# Mutating a minibinder against translationally-controlled tumor protein homolog

The target is the translationally-controlled tumor protein homolog from Eurotatoria.

Target sequence: MKLFLDIFTGDELCSDSYPIKLVDDVYYEVEGKNISQSNDIDDSLIGGNKAPEGSEAASEEGGVSSSTVTGINVVMTHKLEETPFDKASFKDWLKTYSKKLKEHLQENAPDRVQPFTAGMTKLAKDILSKFDEYRFYLGESMNIDGMVVLQYYREDGLTPIFIYFKDGVREEKY

Starting binder: MTREEKKRLLTLQHLIYSSRNARENAEEEGASEEEQERRMLAAFDSILDLFTEWLGRPAHPREEALELVRAAM

Co-folded model of the target and the binder:
């Protein structure tokens, strides 16, 4: 199994446990799933070991079918933290992040600079043209100096798709 | 971390990021040195307002706070 770690923060952003598509040699589209976790478990059996995001203690005390945690599997598994952006602040973040990443590539992988620049220019235009369709996440550390992961819904309105910048992650096998 | 603490951290991270970028963005647009400083300080005002809200009082008089920021940057 491969983990995708933020090259700047070290946060675990994703893994290869999901359908992944590389687009324009610059970003991955990772297919997530809306999930519901039931916490109606006899707590004598598990002792509240289920760790639904954000409400473990309340879920254990509920102990019955009325206790359900919902979310997106990618977000819950990798502890992504949603953060707000408006169009202006996202443009500013992307400009600065892209410059930092380009400088990193110039130093460490110069043959990536041209494909990165071309692909990111196209991607930025697409994102800004449909800006209201996106949600934005930081890694578990909530460090905005790392990658902002984007999420939109496929045309079916049900399938969350996550965008990760290829050059902003490194793979780690374990 | 509580939900309120997360919200404050995220808000602060965004404001700090914007403040750091404000001067460089103005310089790239060809703004004067005075306009560069004005934009940096205006972006930083939001950070000062946030601390005032969280502390329930001003941390420093505005001019003193701006000098401390300049000295730290």
């Amino acid at each position: 199994m491969k983990l995708f770690l933020d090259i700047f923060t070290g946060d675990e952003l994703c893994s290869d446990s999901y359908p992944i598509k590389l687009v324009d040699d610059v970003y991955y589209e990772v297919e997530g799933k809306n999930i519901s976790q039931s916490n109606d478990i006899d707590d004598s059996l598990i002792g509240g070991n289920k760790a639904p995001e954000g409400s473990e203690a309340a879920s254990e005390e509920g102990g019955v079918s009325s206790s359900t945690v919902t979310g997106i599997n990618v977000v819950m598994t990798h502890k992504l933290e949603e953060t707000p952006f408006d169009k202006a602040s996202f443009k500013d973040w992307l400009k600065t992040y892209s410059k930092k990443l380009k400088e990193h590539l110039q130093e460490n992988a110069p043959d990536r600079v041209q494909p990165f620049t071309a692909g990111m220019t196209k991607l930025a235009k697409d994102i800004l043209s449909k800006f209201d369709e996106y949600r934005f996440y930081l890694g578990e550390s909530m460090n905005i100096d790392g990658m902002v992961v984007l999420q939109y819904y496929r045309e079916d309105g049900l399938t969350p798709i996550f965008i990760y910048f290829k050059d902003g992650v490194r793979e780690e096998k374990y | 971390m509580t939900r309120e603490e997360k919200k404050r951290l995220l808000t602060l991270q965004h404001l700090i990021y914007s403040s750091r970028n404000a001067r460089e963005n103005a310089e790239e647009e060809g703004a004067s040195e005075e306009e560069q400083e004005r934009r940096m300080l205006a972006a930083f005002d939001s950070i000062l307002d946030l601390f005032t809200e969280w502390l329930g009082r001003p941390a420093h008089p505005r001019e003193e706070a701006l000098e401390l920021v300049r000295a730290a940057m």

All structures and binding effects here are computed, not measured.

## Step 1: tyrosine 17 to arginine

On the binder's first helix, Tyr17 lies against target Trp93, Thr96 and Ile144 and hydrogen bonds to the Trp93 backbone. Arginine here is computed to hurt binding relative to the start. No reliable complex emerges, perhaps because a flexible, charged chain covers this largely nonpolar patch poorly.

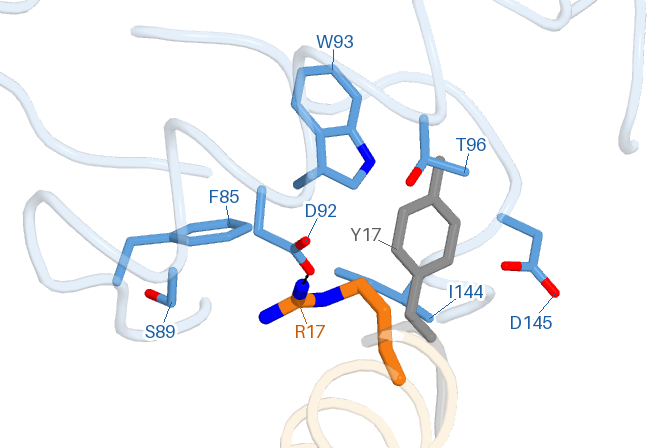
Tyrosine 17 to arginine, with the old side chain gray, the new one orange, and target residues including Trp93, Thr96 and Ile144 blue. Dashes in these pictures mark polar contacts in a single prediction; the text counts only contacts that most of the models share.

## Step 2: serine 18 to asparagine

The binder's neighboring Ser18 only grazes target Asp92. The asparagine variant is predicted to lose affinity. Its placement is uncertain, and so faint an original contact does not explain the loss.

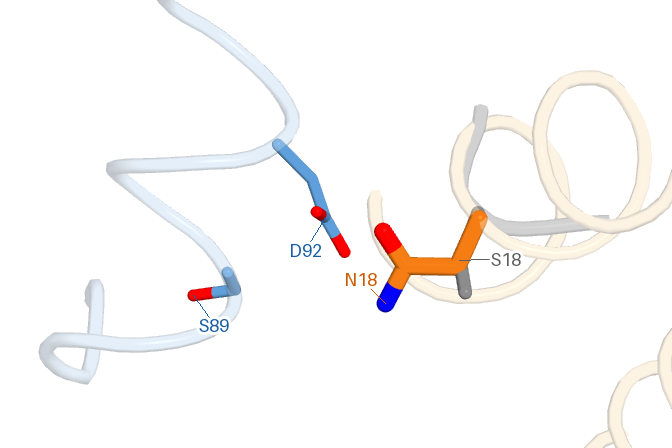
Serine 18 to asparagine, beside target Ser89 and Asp92.

## Step 3: lysine 6 to tryptophan

Early in the first helix, binder Lys6 rests on target Met142 and Glu81, forming a salt bridge with the latter. With tryptophan, binding is expected to decrease. The binder finds no convincing position, plausibly because a rigid, neutral ring cannot stand in for a slender cation.

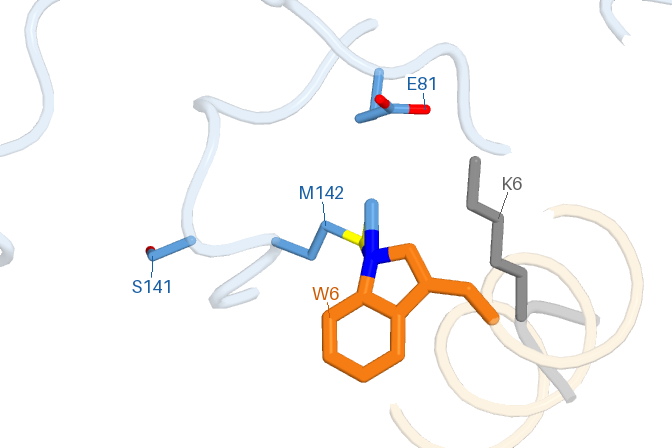
Lysine 6 to tryptophan, near target Glu81 and Met142.

## Step 4: histidine 14 to tyrosine

Binder His14 hydrogen bonds to target Thr83 and the Pro84 backbone while touching Phe85 and Ile144. The tyrosine variant is a stronger predicted binder and becomes the working design.

Tyr14 keeps those contacts, but the binder shifts. Its Arg3 now pairs with target Glu81, its Leu10 reaches Leu138, and its Ser18 hydrogen bonds to Asp92. Binder Met1 and Leu9 leave target Met142, and Lys6 stops leaning on Glu81. The benefit may come from the larger ring reseating the helix.

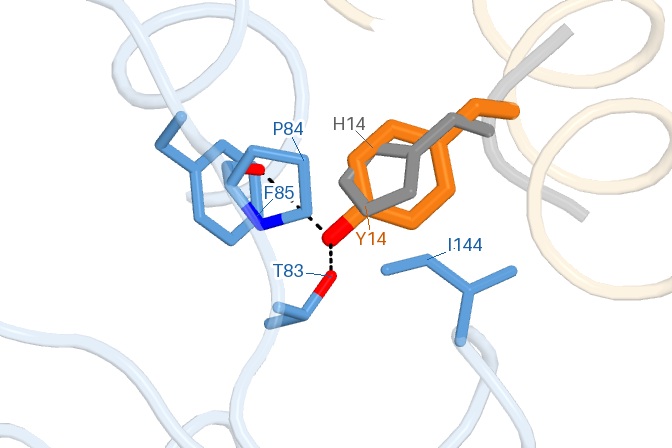
Histidine 14 to tyrosine, among target Thr83, Pro84, Phe85 and Ile144.

## Step 5: lysine 6 to valine

Binder Lys6 now rests only on target Met142. The prediction places valine below the working design. Val6 still meets Met142, and binder Tyr14 settles against target Thr83, but binder Ser18 loses its hydrogen bond to target Asp92, and Asn21 its packing there. A short, branched residue may disturb how the helix sits.

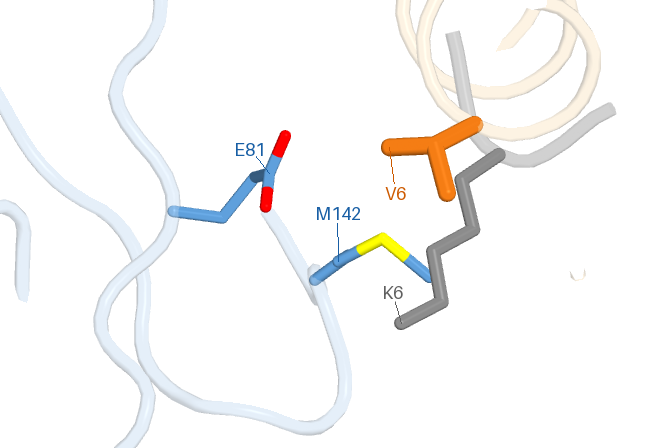
Lysine 6 to valine, near target Glu81 and Met142.

## Step 6: serine 18 to histidine

Binder Ser18 hydrogen bonds to target Asp92 in the working design. Histidine is computed to be strongly positive for binding and is carried forward. His18 retains the bond and adds packing against target Ser89 and Asp92. That fuller fit probably outweighs two losses: binder Leu10 leaves target Leu138, and Tyr14 releases the target's Pro84 backbone.

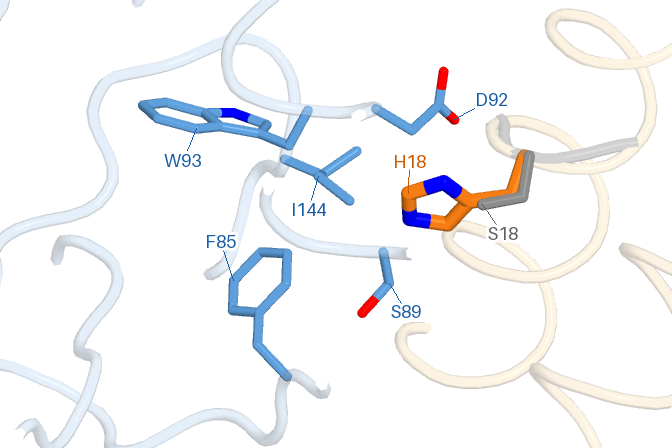
Serine 18 to histidine, with target Ser89, Asp92 and Trp93.

## Step 7: isoleucine 47 to valine

On the binder's second helix, Ile47 just brushes target Ser89. The valine variant is predicted to keep about the same affinity and is not adopted. Val47 makes no lasting target contact, suggesting that the original touch matters little.

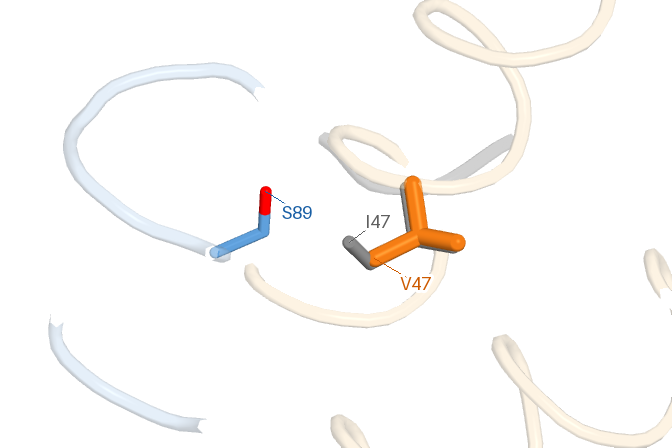
Isoleucine 47 to valine, near target Ser89.

## Step 8: proline 61 to serine

Pro61 sits in a binder loop without a stable target partner. With serine, binding is expected to stay about level, and the working design is unchanged. Serine finds no partner either, which probably explains the indifference.

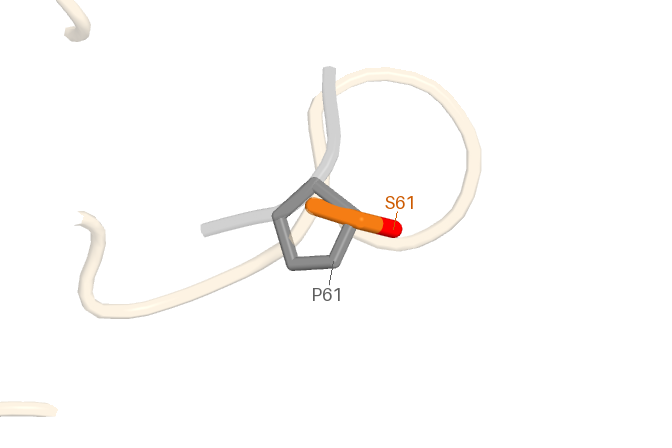
Proline 61 to serine, with no target residue close enough to draw.

## Step 9: asparagine 25 to glutamate, glutamate 37 to aspartate, histidine 60 to tyrosine

Binder Asn25 skims target Asp92 and Lys95, while the binder's second-helix Glu37 and loop His60 make no persistent contact. The triple variant is modelled as a stronger binder, and all three mutations are kept. Only Glu25 engages the target, through a salt bridge to Lys95. That charge pair is a plausible cause, but no mutation is tested alone.

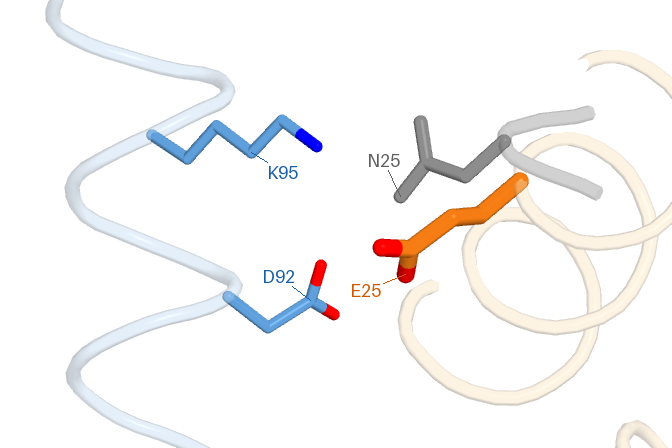
Asparagine 25 to glutamate, beside target Asp92 and Lys95.

## Step 10: glutamine 13 to leucine, histidine 18 to arginine, serine 46 to tyrosine

Binder Gln13 hydrogen bonds to the target backbone at Met142 and Ile144. Binder His18 holds target Ser89 and Asp92, and binder Ser46 grazes Asp86. The prediction puts this combination far below the working design, with no dependable complex. Leucine cannot make glutamine's hydrogen bonds, and arginine may fit poorly where the ring sat, though the blame cannot be divided.

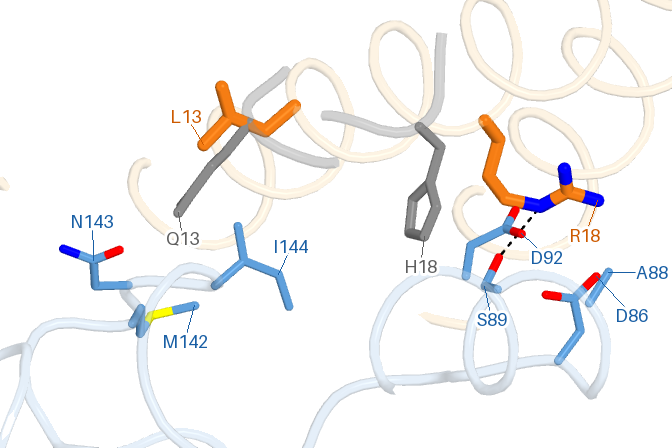
Histidine 18 to arginine and glutamine 13 to leucine, with target Ser89, Asp92, Met142 and Ile144.

## Step 11: lysine 6 to leucine, tyrosine 17 to arginine, tryptophan 54 to arginine

Binder Lys6 touches target Met142, Tyr17 covers the target's Trp93 patch, and second-helix Trp54 spans target Glu82, Thr83 and Pro84. Together the mutations are computed to be strongly negative for binding.

Leu6 keeps the Met142 contact, and binder Arg17, Arg54 and Lys7 form salt bridges with target Asp145, Glu82 and Glu81, respectively. However, Arg17 abandons target Trp93 and Thr96, and binder Gln13, His18 and Asn21 each lose a hydrogen bond. New charge pairs apparently cannot repay the lost packing and bonds, although individual effects remain unresolved.

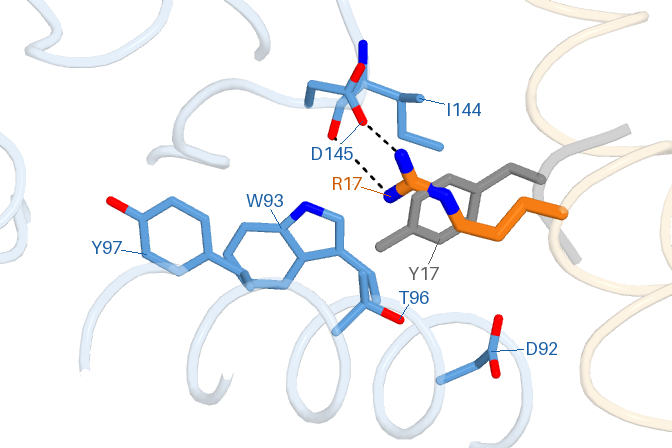
Tyrosine 17 to arginine, among target Trp93, Thr96, Ile144 and Asp145.

## Step 12: leucine 10 to aspartate, tyrosine 14 to phenylalanine, asparagine 21 to serine

Binder Leu10 leans on target Met142, Tyr14 hydrogen bonds to target Thr83, and Asn21 bonds to target Asp92 and Thr96. This variant is predicted to lose much affinity. It cannot be placed reliably. A charge beside methionine, a missing hydroxyl and a shortened polar side chain could each contribute.

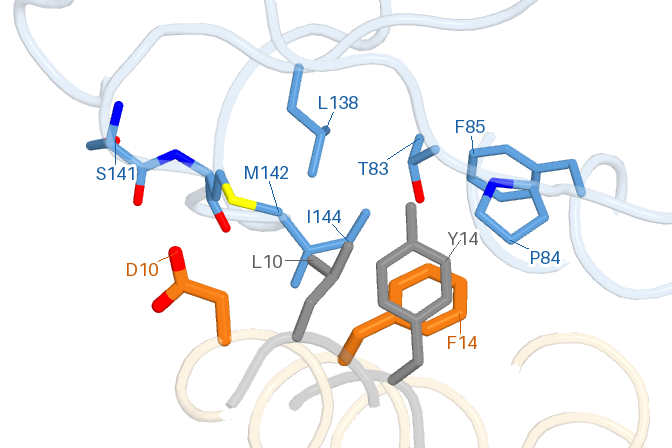
Tyrosine 14 to phenylalanine and leucine 10 to aspartate, with target Thr83, Phe85 and Met142.

## Step 13: leucine 50 to isoleucine

From the second helix, binder Leu50 presses against target Pro84 and Phe85. With isoleucine, binding is expected to fall sharply. Ile50 keeps target Pro84 but trades Phe85 for Asp86, and binder Gln13 loses its bond to the target's Ile144 backbone. Both side chains are equally large and nonpolar, so shape seems decisive.

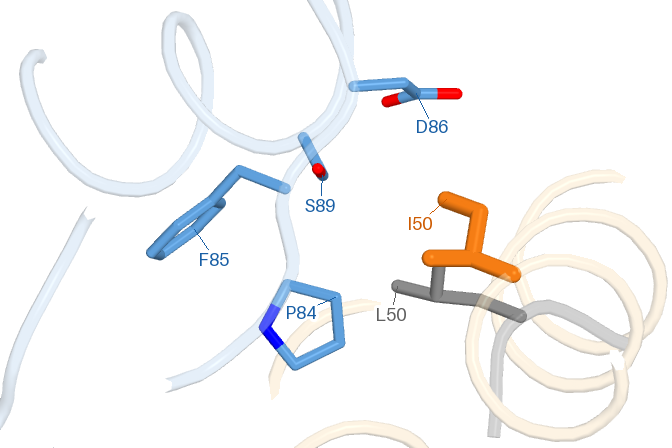
Leucine 50 to isoleucine, beside target Pro84, Phe85 and Asp86.

## Step 14: leucine 50 to glutamate

The same binder leucine, against target Pro84 and Phe85, now becomes an acid. This variant is a far weaker predicted binder than the working design. No trustworthy arrangement appears, probably because a carboxylate is costly to bury against two nonpolar rings.

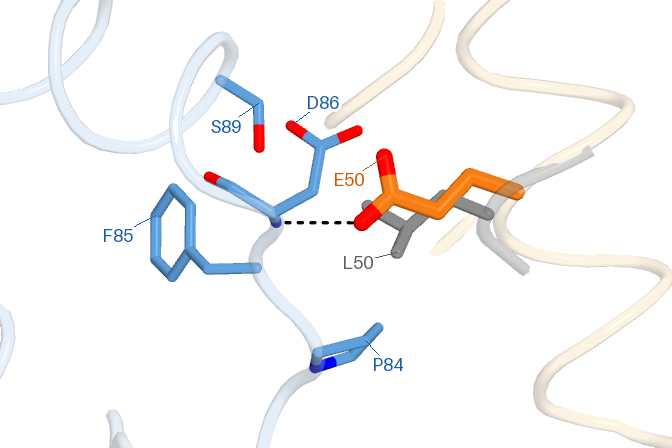
Leucine 50 to glutamate, beside target Pro84, Phe85 and Asp86.

## Step 15: lysine 7 to aspartate

Binder Lys7, on the first helix, has no regular target partner. The prediction places aspartate above the working design, and it is kept. Asp7 has no partner either, so contacts do not explain the gain. An acid near the helix's amino end might stabilize it.

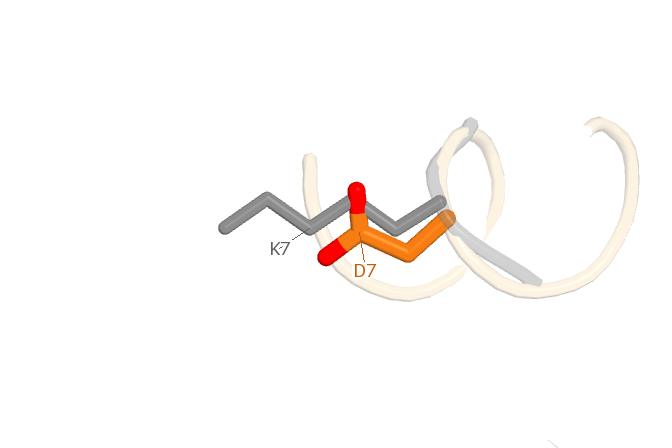
Lysine 7 to aspartate, with no target residue close enough to draw.

## Step 16: tryptophan 54 to isoleucine

Binder Trp54 lies across target Glu82, Thr83 and Pro84. Isoleucine is computed to harm binding greatly. It reaches only Pro84, while binder Leu50 loses target Pro84 and Phe85, and binder Tyr14 its packing against Thr83. A new salt bridge from binder Glu28 to target Lys99 does not compensate. The broad indole likely supports its neighbors' contacts too.

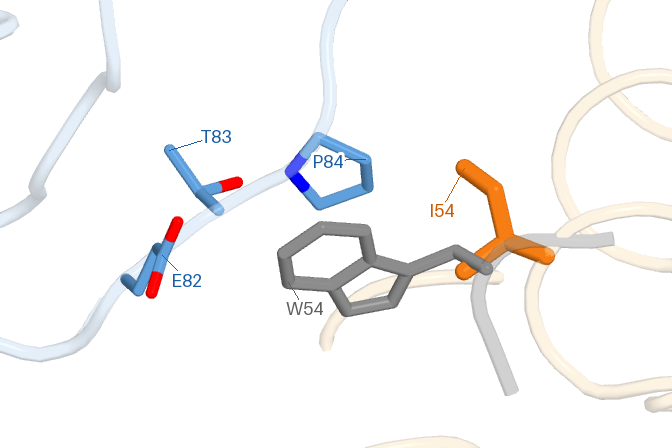
Tryptophan 54 to isoleucine, with target Glu82, Thr83 and Pro84.

## Step 17: tyrosine 17 to tryptophan

Binder Tyr17 still covers target Trp93, Thr96 and Ile144. The tryptophan variant is predicted to lose affinity and is dropped. Trp17 keeps all three partners and adds target Asp145, so the contacts offer no clear explanation. Tyrosine's size may simply fit better.

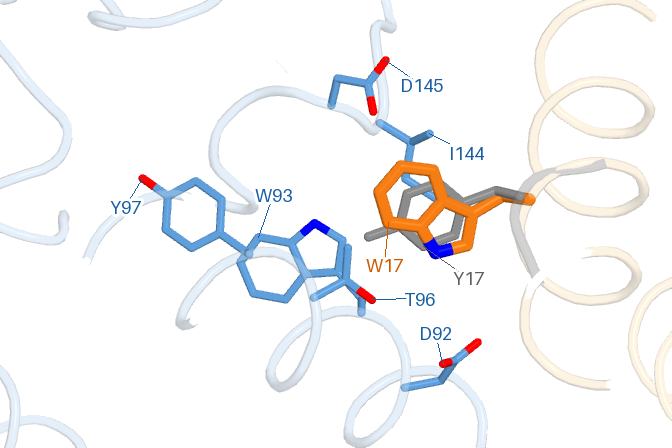
Tyrosine 17 to tryptophan, among target Trp93, Thr96, Ile144 and Asp145.

## The final design

The best design is the one from step 15, carrying Asp7, Tyr14, His18, Glu25, Asp37 and Tyr60. It is predicted to bind far better than the start, with a confidently modelled interface.

Final binder: MTREEKDRLLTLQYLIYHSRNAREEAEEEGASEEEQDRRMLAAFDSILDLFTEWLGRPAYPREEALELVRAAM

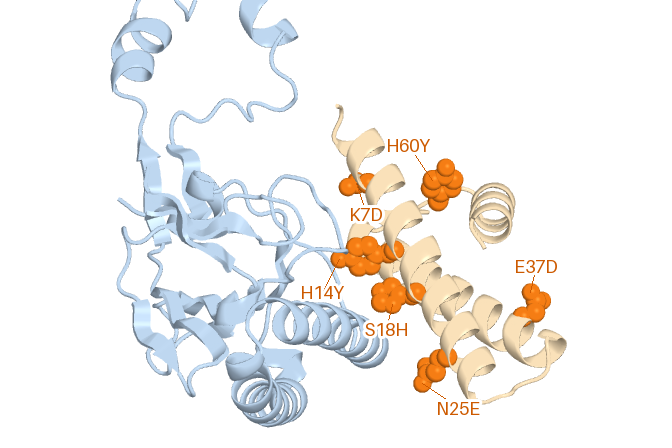
The final complex, with the target pale blue, the binder pale orange and the mutated side chains as orange spheres.

## What this target wants from a binder

The predictions favor a first helix combining fitted rings with hydrogen bonds: Tyr14 against target Thr83, Phe85 and Ile144, Tyr17 over target Trp93, Thr96 and Ile144, and His18 at target Ser89 and Asp92. The binder's amides accompany them, Gln13 bonding to the target's Met142 and Ile144 backbone and Asn21 to its Asp92 and Thr96, though neither is mutated alone. Complementary charges sit at the ends, with binder Arg3 and Lys6 facing target Glu81 and binder Glu25 facing Lys95. On the second helix, the predictions favor Leu50 and Trp54, which join Phe51 around target Pro84.

They disfavor arginine or tryptophan at binder position 17, asparagine at 18, valine or tryptophan at 6, altered branching or an acid at 50, and a smaller aliphatic residue at 54. Extra salt bridges are not expected to rescue a design that gives up the central packing.